The binder covered a surface made mostly of β-strands, rich in arginines and aromatic side chains and bordered by loops and a short helical stretch. The target was a putative transcriptional regulator from Actinomycetes, possibly a single domain of it, and the binder was a 69-residue miniprotein. All complexes were computer models, so both structures and binding outcomes are predictions rather than measurements.

Target sequence: MRSRWRSTYSRYWVANSSTSRPSIGDRDAREADHLKIGVGDPVVRLRRLRSVDETPWLLVQTVLPAERFPTLSPTQLENASLYALLRRRFGVEPSGADRWISAVIPDRNDAELLELAPGKPVLAIESVAWDADGVPFELYHALHRSEESRFYVGIR

Starting binder: MEAEFDFDDFTAVFEKEGDKLYLYLYDKDGKLIDEFVSPNPNDFKINPSFIDEEDKDLLLAYAKLFMSQ

This is the structural model for those sequences.
């Protein structure tokens, strides 16, 4: 049997351009540390809901240093790859990422977007991607809808 | 069995033969840029640095969906 599925980027951009924050919250300090920028430095913050055949699978938030990407806007990312845009417009050459994985219970709004029953835990992925010079360019956070997903880790 | 998923910058083709899962990544010119074989569909590792972190996670979701059929 042959199956053809098409990925879709969210048709609804939940995009939020964050400027420098004045406070030192856990999230803002963590973002600055991961991206190797100053606390309060401006960031571009994007949210995307990714679906397969209209079933939501990922709720994604991406944080980028705004000073490196001064002309980046959410409209440029409608149904488009972030990395394709960053490569074409800003010359970013992605070279790798570190990932952290945790179990979380999504808040009510996130659970509704993912079409999950309240109180169900999901996997939360956090990644820091860096370019060919080893400079971080993206802090990525995703909630995975799948209740039975596993992530493979090989240890040598 | 076979399934194809189109992304903005590449196409992923999943093939199942018995309990083996094959994943092939092609660029937009149809050139094979990577391939993986996994005996366990839930253990799939996708690590090409040029693929968006979110597309890596979506590929893992697709692998699970494909093998559940």
């Amino acid at each position: 049997m042959r199956s053809r599925w098409r990925s879709t980027y969210s048709r609804y951009w939940v995009a939020n351009s964050s400027t420098s924050r004045p406070s030192i919250g856990d999230r803002d300090a963590r973002e600055a540390d991961h991206l190797k920028i100053g606390v309060g430095d401006p960031v571009v913050r994007l949210r995307r809901l990714r679906s397969v055949d209209e079933t939501p699978w990922l709720l994604v938030q991406t944080v980028l240093p705004a000073e490196r990407f001064p002309t980046l806007s959410p409209t440029q990312l409608e149904n488009a790859s972030l990395y394709a845009l960053l490569r074409r417009r800003f010359g970013v050459e992605p070279s790798g990422a570190d990932r952290w994985i945790s179990a979380v219970i999504p808040d009510r709004n996130d659970a509704e977007l993912l079409e999950l029953a309240p109180g169900k835990p999901v996997l939360a992925i956090e990644s820091v991607a860096w370019d060919a010079d080893g400079v971080p360019f993206e802090l990525y956070h995703a909630l995975h809808r799948s209740e039975e997903s596993r992530f493979y880790v090989g240890i040598r | 069995m076979e399934a194809e998923f189109d992304f903005d910058d590449f196409t992923a083709v999943f093939e199942k033969e018995g309990d083996k899962l094959y994943l092939y990544l092609y660029d937009k010119d149809g050139k094979l840029i990577d391939e993986f074989v996994s005996p366990n569909p839930n253990d799939f590792k996708i690590n090409p640095s040029f693929i968006d972190e979110e597309d890596k996670d979506l590929l893992l979701a697709y692998a699970k969906l494909f093998m559940s059929q």

Initially, the binder's first strand lay along target Ser3 to Arg6. Its helix brought acidic residues to target Arg48, Arg50 and Arg99, and hydrophobic ones to target Trp5, Val52, Trp57 and Leu58. Each round edited the template, meaning the best binder so far, and was compared with it.

## Round 1

E4Q+E54F was predicted to impair binding severely. Binder Glu4, in the first strand, had formed a salt bridge with target Arg4, and helix residue Glu54 had paired with target Arg48 and Arg50. The variant could not be placed reliably, perhaps because both edits removed charges that complemented arginines.

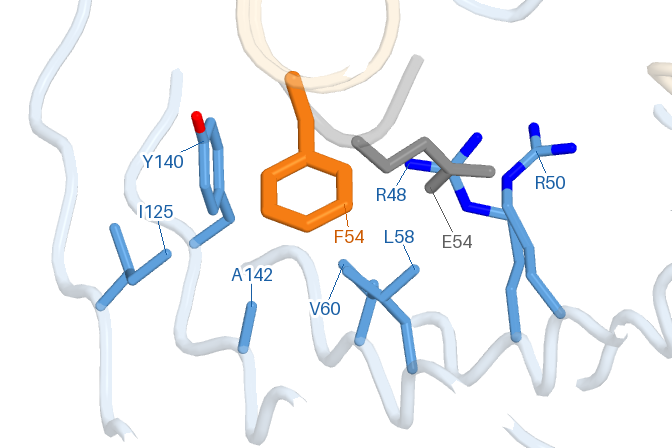
E54F is shown near target Arg48, Arg50 and Tyr140, with the old side chain gray, the new one orange and target residues blue. Only one of the repeated predictions is pictured each time, with dashes for its possible hydrogen bonds; a bond that most other predictions lack is treated as absent in the text.

## Round 2

P39R+E54D raised predicted affinity and became the template. Binder loop position 39 made no lasting contact before or after. The shorter Asp54 kept the salt bridge to target Arg50 and contact with Tyr140, but gave up Arg48 and Val60. Binder Asp6 gained backbone hydrogen bonding to target Trp5. Neither edit could be credited separately.

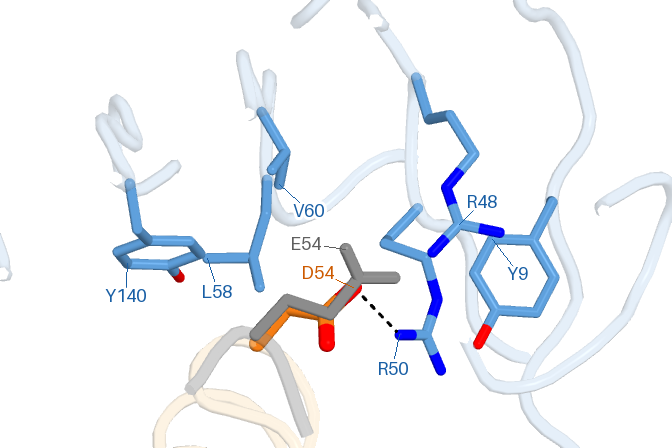
E54D is shown with target Arg48, Arg50, Val60 and Tyr140.

## Round 3

N42W+K56L left predicted affinity essentially unchanged, and the template stayed. In the binder's loop, Trp42 lay against target Tyr152, whereas Asn42 had met Arg150. Helix position 56 went from no stable contact to grazing target Arg99. Gains elsewhere may have been offset by binder Asp8 leaving target Ser81.

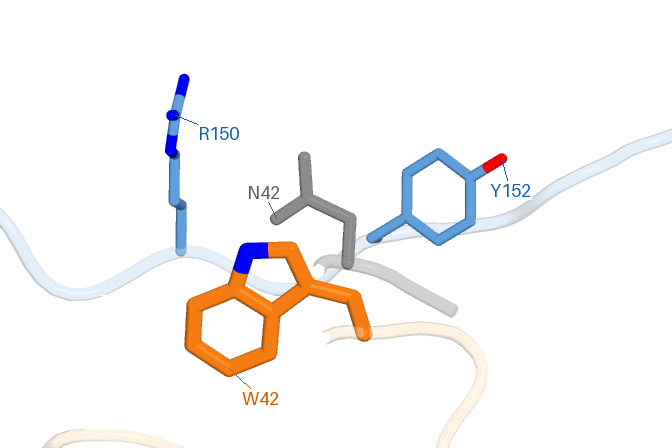
N42W is shown near target Arg150 and Tyr152, with the old binder overlaid on the new pose.

## Round 4

Predicted affinity fell sharply with D8G+D54P, and no dependable complex emerged. Glycine removed the binder loop side chain that had rested on target Ala80 and Ser81. Proline removed the charge facing target Arg50 and may also have disturbed the binder's helix.

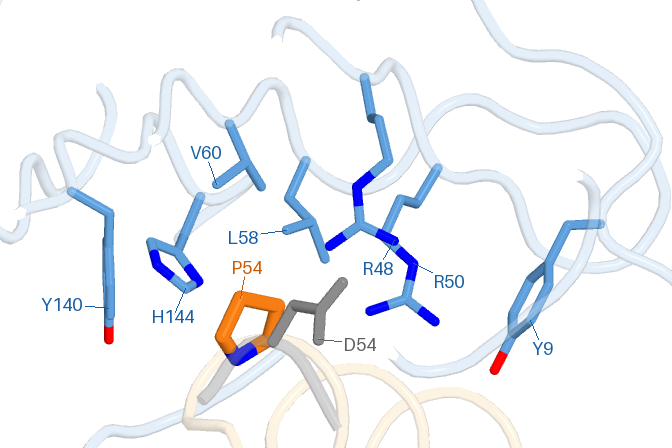
D54P is shown with target Arg48, Arg50 and Tyr140.

## Round 5

E2D+E53K was predicted to impair binding greatly. Binder Glu2 had only brushed the target's N-terminus, but Glu53, early in the helix, had a salt bridge to target Arg99 and a hydrogen bond to Ser127. Lysine beside that arginine is the likelier cause, although the model was too uncertain to show new contacts.

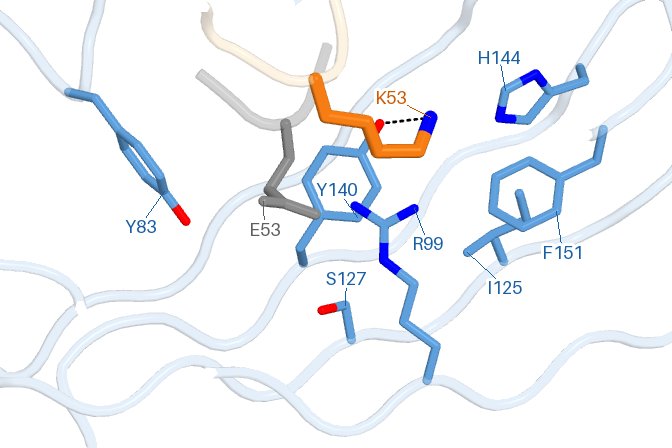
E53K is shown with target Arg99, Ser127 and Tyr140.

## Round 6

With L58K+Y62V, predicted affinity dropped steeply and the binder's placement became uncertain. Binder Leu58 had nestled among target Arg50, Val52, Trp57 and Leu58, while binder Tyr62 covered target Trp5, Val52 and Trp57. Adding a charge and removing a ring probably suited this largely hydrophobic patch poorly.

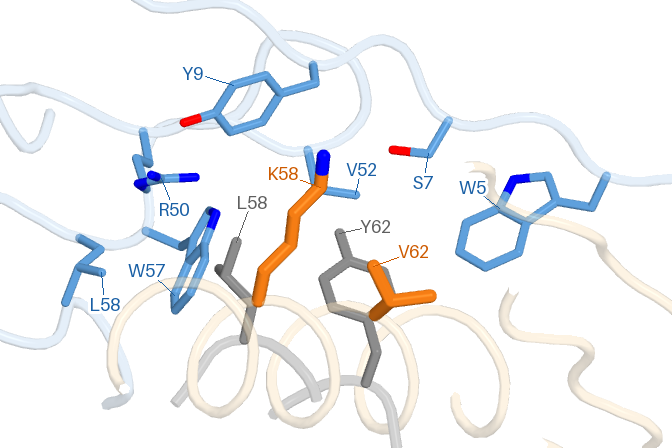
L58K and Y62V are shown with target Trp5, Arg50, Val52 and Trp57.

## Round 7

E2K+L58H lowered predicted affinity. Binder His58 hydrogen-bonded to target Arg50 and the Ser51 backbone but lost contact with target Trp57 and Leu58, suggesting that polar bonds were a poor substitute for hydrophobic packing. Binder Lys2 only skimmed target Met1 and Arg2, and backbone pairing with target Trp5 was lost.

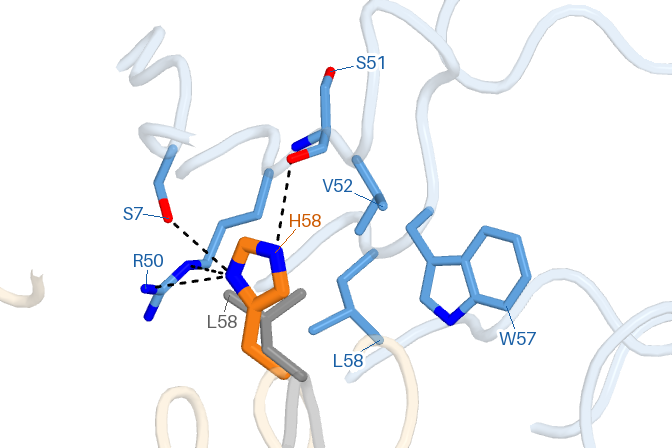
L58H is shown with target Arg50, Ser51, Val52 and Trp57.

## Round 8

A3L+F66L was predicted to impair binding. In the binder's strand, Leu3 kept alanine's contact with target Trp5 but lost Ser3, and some neighboring backbone hydrogen bonds disappeared. In the helix, Leu66 no longer reached target Trp5 as Phe66 had. The larger residue at position 3 may have crowded the paired strands.

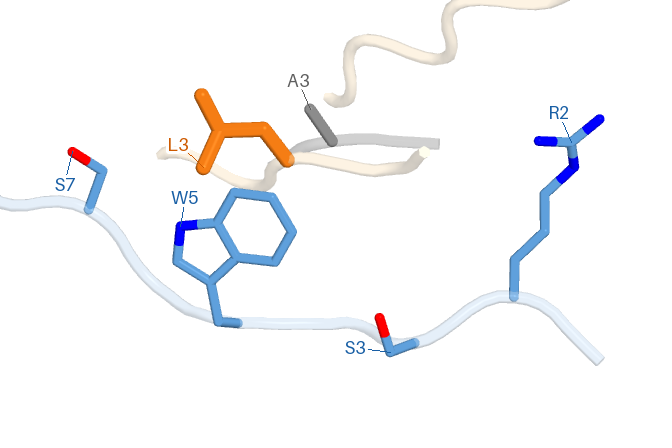
A3L is shown with target Arg2, Ser3 and Trp5.

## Round 9

F5L+D6E was predicted to improve binding and was carried forward. Binder Leu5 retained phenylalanine's contacts with target Trp5, Arg6, Ser7 and Val52. Binder Glu6 preserved the strand pairing, added a hydrogen bond to target Ser7 and moved its salt bridge from Arg4 to Arg6, which its longer side chain may reach more easily. Binder Asp54 also formed a bridge to target Arg48. The edits' separate contributions were unresolved.

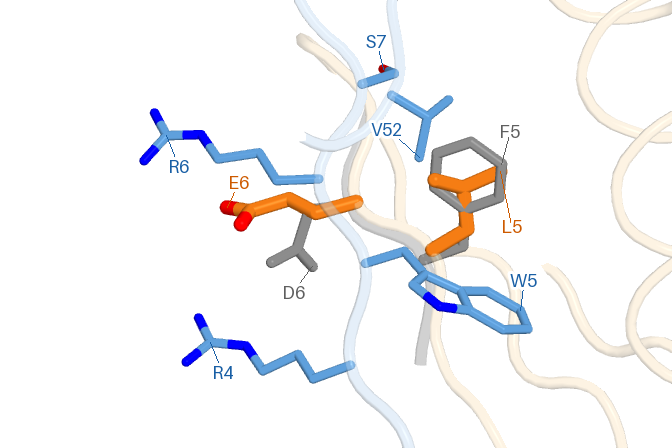
F5L and D6E are shown with target Arg4, Trp5, Arg6, Ser7 and Val52.

## Round 10

L65F+F66S caused a large fall in predicted affinity. Both positions, late in the binder's helix, had only lightly touched target Trp5. Phe65 settled against target Trp57, Ser66 made no lasting contact, and binder Glu2 and Ala3 lost contacts with the target's first strand. Phe66 may have supported that region, though its slight contact hardly explains so large a change.

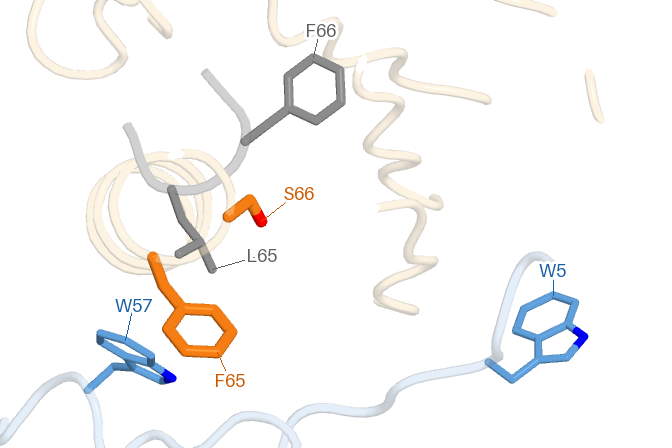
L65F and F66S are shown with target Trp5 and Trp57.

## Round 11

Predicted affinity declined with E53N+L65I. Binder Asn53 hydrogen-bonded to target Arg99 and Glu138, but lacked glutamate's salt bridge and Ser127 contact. Binder Ile65 met target Trp57 instead of grazing Trp5, and binder Asp8 let go of target Ser81. Either edit could have been responsible.

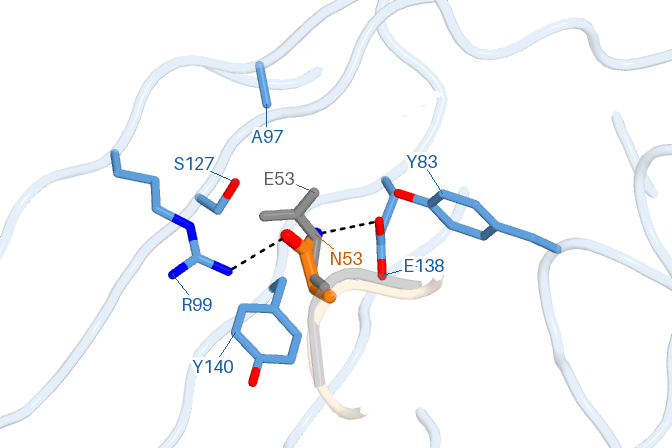
E53N is shown with target Arg99, Ser127, Glu138 and Tyr140.

## Round 12

L5M+L65I reduced predicted affinity. Binder Met5 kept only target Ser7, losing Trp5, Arg6 and Val52, so the flexible methionine seemed to fill this site less well than leucine or phenylalanine. Binder Ile65 again shifted to target Trp57, and binder Glu4 lost its salt bridge to target Arg2.

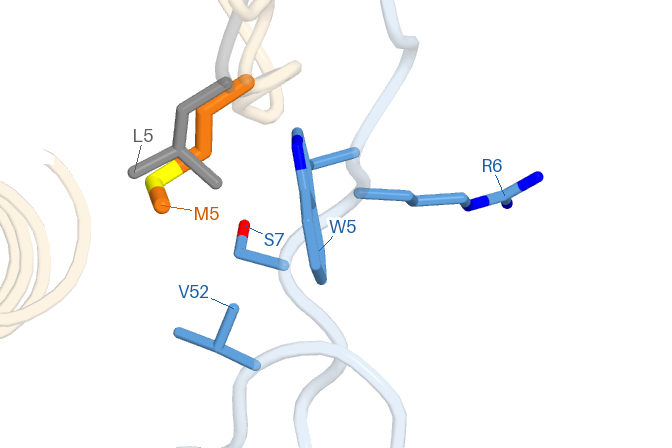
L5M is shown with target Trp5, Arg6, Ser7 and Val52.

## Round 13

F44Q+L60Y made no appreciable difference to predicted affinity and was not retained. Binder loop residue Gln44 kept phenylalanine's contact with target Phe151, lost Arg99 and added backbone hydrogen bonding to Tyr152. Helix residue Tyr60 rested against target Phe151 as leucine had. This edge of the interface appeared tolerant.

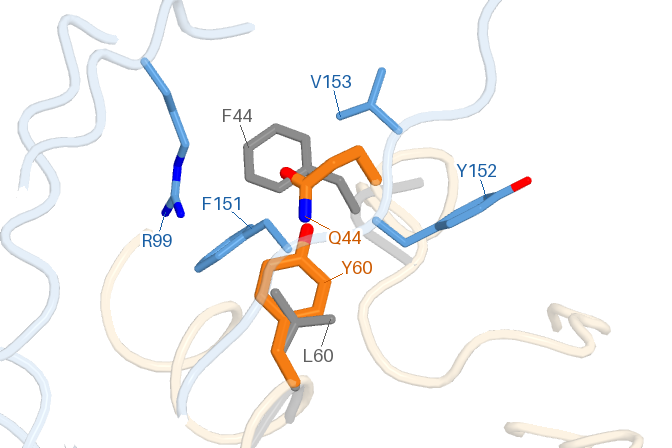
F44Q and L60Y are shown with target Arg99, Phe151 and Tyr152.

## Round 14

E6I+D8E was predicted to impair binding. Binder Ile6 still touched target Arg6 but lost the salt bridge and the backbone pairing with Trp5 and Ser7. Binder Glu8 kept target Ser81, left Ala80 and gained a salt bridge to Arg88, which apparently did not make up for the loosened strand.

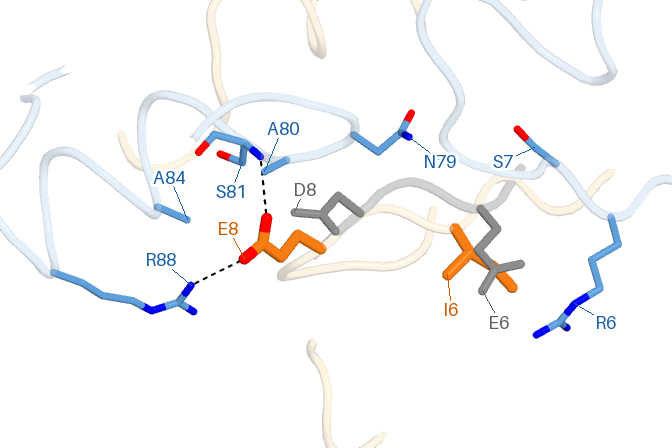
E6I and D8E are shown with target Arg6, Ser7, Ser81 and Arg88.

## Round 15

Predicted affinity rose with N47P+E53N, which became the template. Binder loop position 47 had no persistent contact in either form, though proline may have stiffened the loop. Binder Asn53 traded the salt bridge for a hydrogen-bond network with target Arg99, Ser127, Glu138 and Tyr140, plausible for an amide that both donates and accepts. Since E53N had also appeared in round 11, on the same template, its accompanying edit evidently mattered.

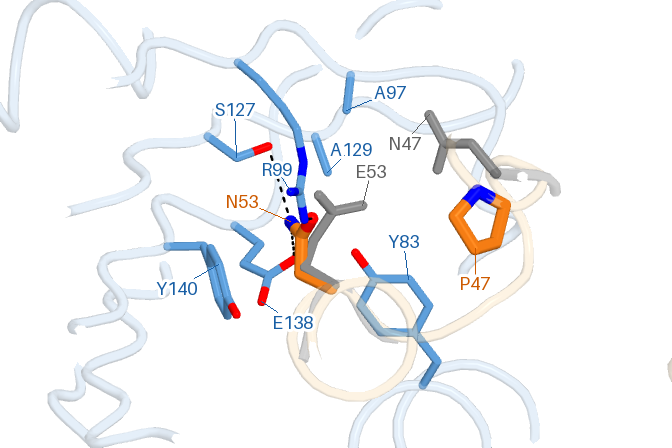
E53N and N47P are shown with target Arg99, Ser127, Glu138 and Tyr140.

## Round 16

N42W+Y62G lowered predicted affinity. Binder Trp42 lay against target Arg150 rather than Tyr152, which Asn42 now contacted in the template. Binder Gly62 scarcely reached target Trp5 and gave up tyrosine's contacts with Val52 and Trp57, probably leaving that patch poorly covered.

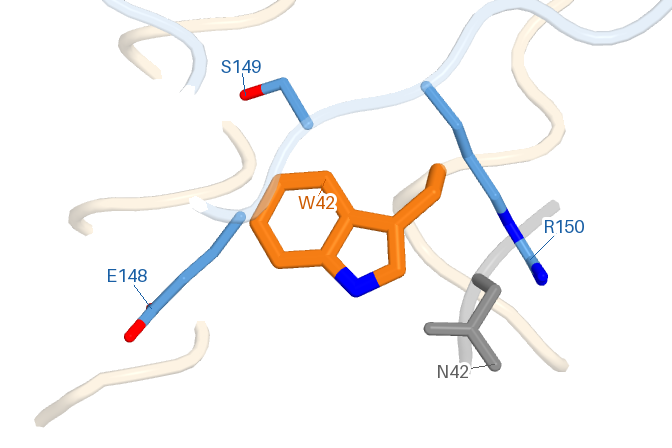
N42W is shown near target Glu148, Ser149 and Arg150, with the old binder overlaid on the new pose.

## Round 17

D19K+N40D was predicted to impair binding. Binder loop position 19 stayed clear of the target, while Asp40 lost the hydrogen bond that Asn40 had made to target Tyr152. That loss may have contributed, although both edits also changed the binder's charge.

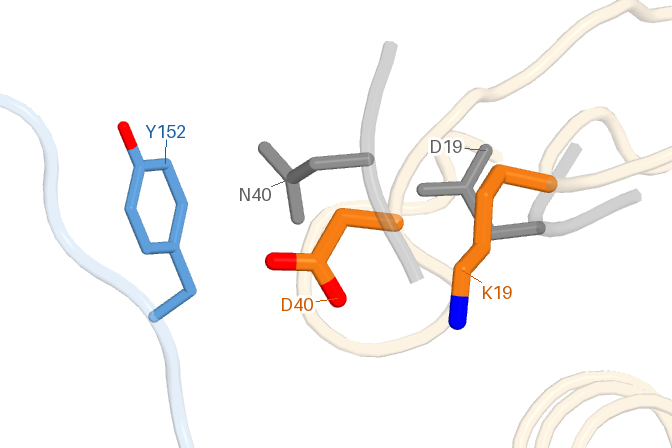
N40D and D19K are shown with target Tyr152.

## Round 18

With N42W+S68K, predicted affinity fell. Binder Trp42 again exchanged target Tyr152 for Arg150. At the helix end, Lys68 formed a salt bridge with target Glu148 where serine had made no stable contact. However, binder Ala3, Leu5 and Phe14 lost contacts along the target's first strand, which may have outweighed it.

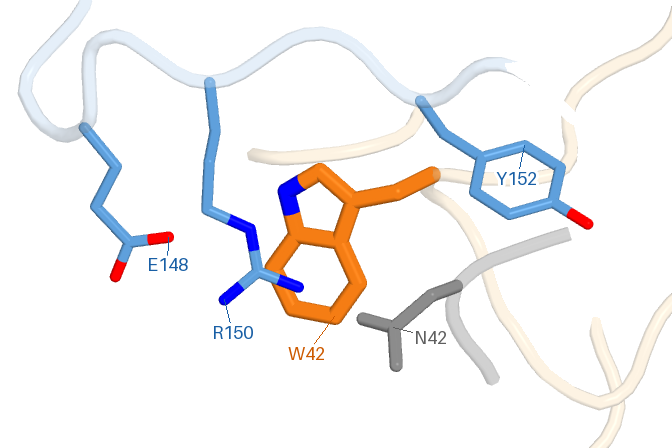
N42W is shown with target Glu148, Arg150 and Tyr152.

## Round 19

N42W+L60I also lowered predicted affinity. Neither leucine nor isoleucine at binder position 60 engaged the target consistently. Binder Trp42 once more moved to target Arg150, and binder Asp57 lost contact with target His144. Recurring declines suggested that tryptophan suited this template poorly, although N42W was never tested alone.

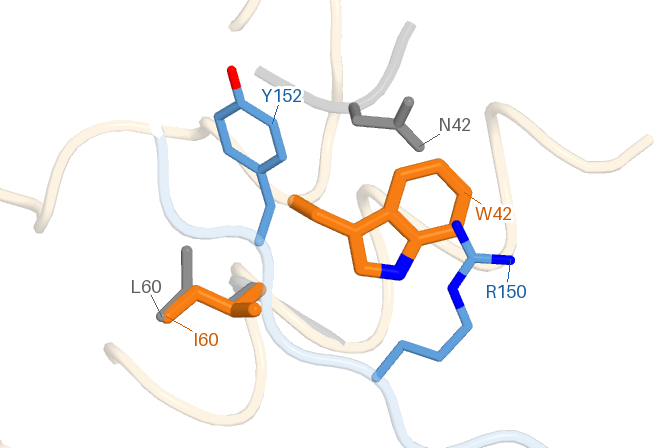
N42W and L60I are shown with target Arg150 and Tyr152, with the old binder overlaid on the new pose.

## Final design and target preferences

The best design came from round 15 and carried F5L+D6E+P39R+N47P+E53N+E54D. Its interface was modeled with confidence, and its predicted affinity was far above that of the starting binder.

Final binder: MEAELEFDDFTAVFEKEGDKLYLYLYDKDGKLIDEFVSRNPNDFKIPPSFIDNDDKDLLLAYAKLFMSQ

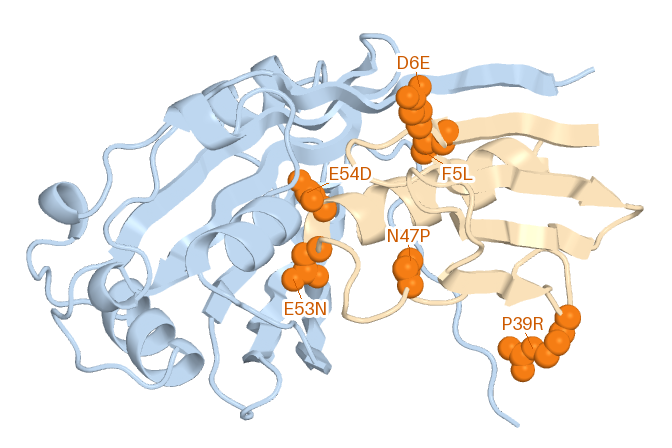
The final complex is shown with the target pale blue, the binder pale orange and side chains that differ from the start as orange spheres.

The predictions favored a binder strand paired with target Ser3 to Ser7, with acidic residues at binder positions 4 and 6 facing the target's arginines, alanine at 3 and leucine at 5. In the loops, binder Asp8 and Asp52 held the region around target Ser81, and Asn40 and Asn42 met target Tyr152.

The helix needed a polar start and a hydrophobic continuation. The favored arrangement placed hydrogen-bonding Asn53 near target Arg99 and Glu138, alongside binder Pro47, and set Asp54, Asp55 and Asp57 against target Arg48, Arg50 and Arg99. Binder Leu58, Tyr62 and Phe66 covered the patch around target Trp5, Val52 and Trp57.

Because edits came in pairs, individual preferences remain inferences. On that basis, the predictions argue against lysine at binder position 53, loss of the acid at 6 or 54, polar residues at 58, smaller side chains at 62 or 66, replacement of Leu65, and tryptophan at 42 in the final design.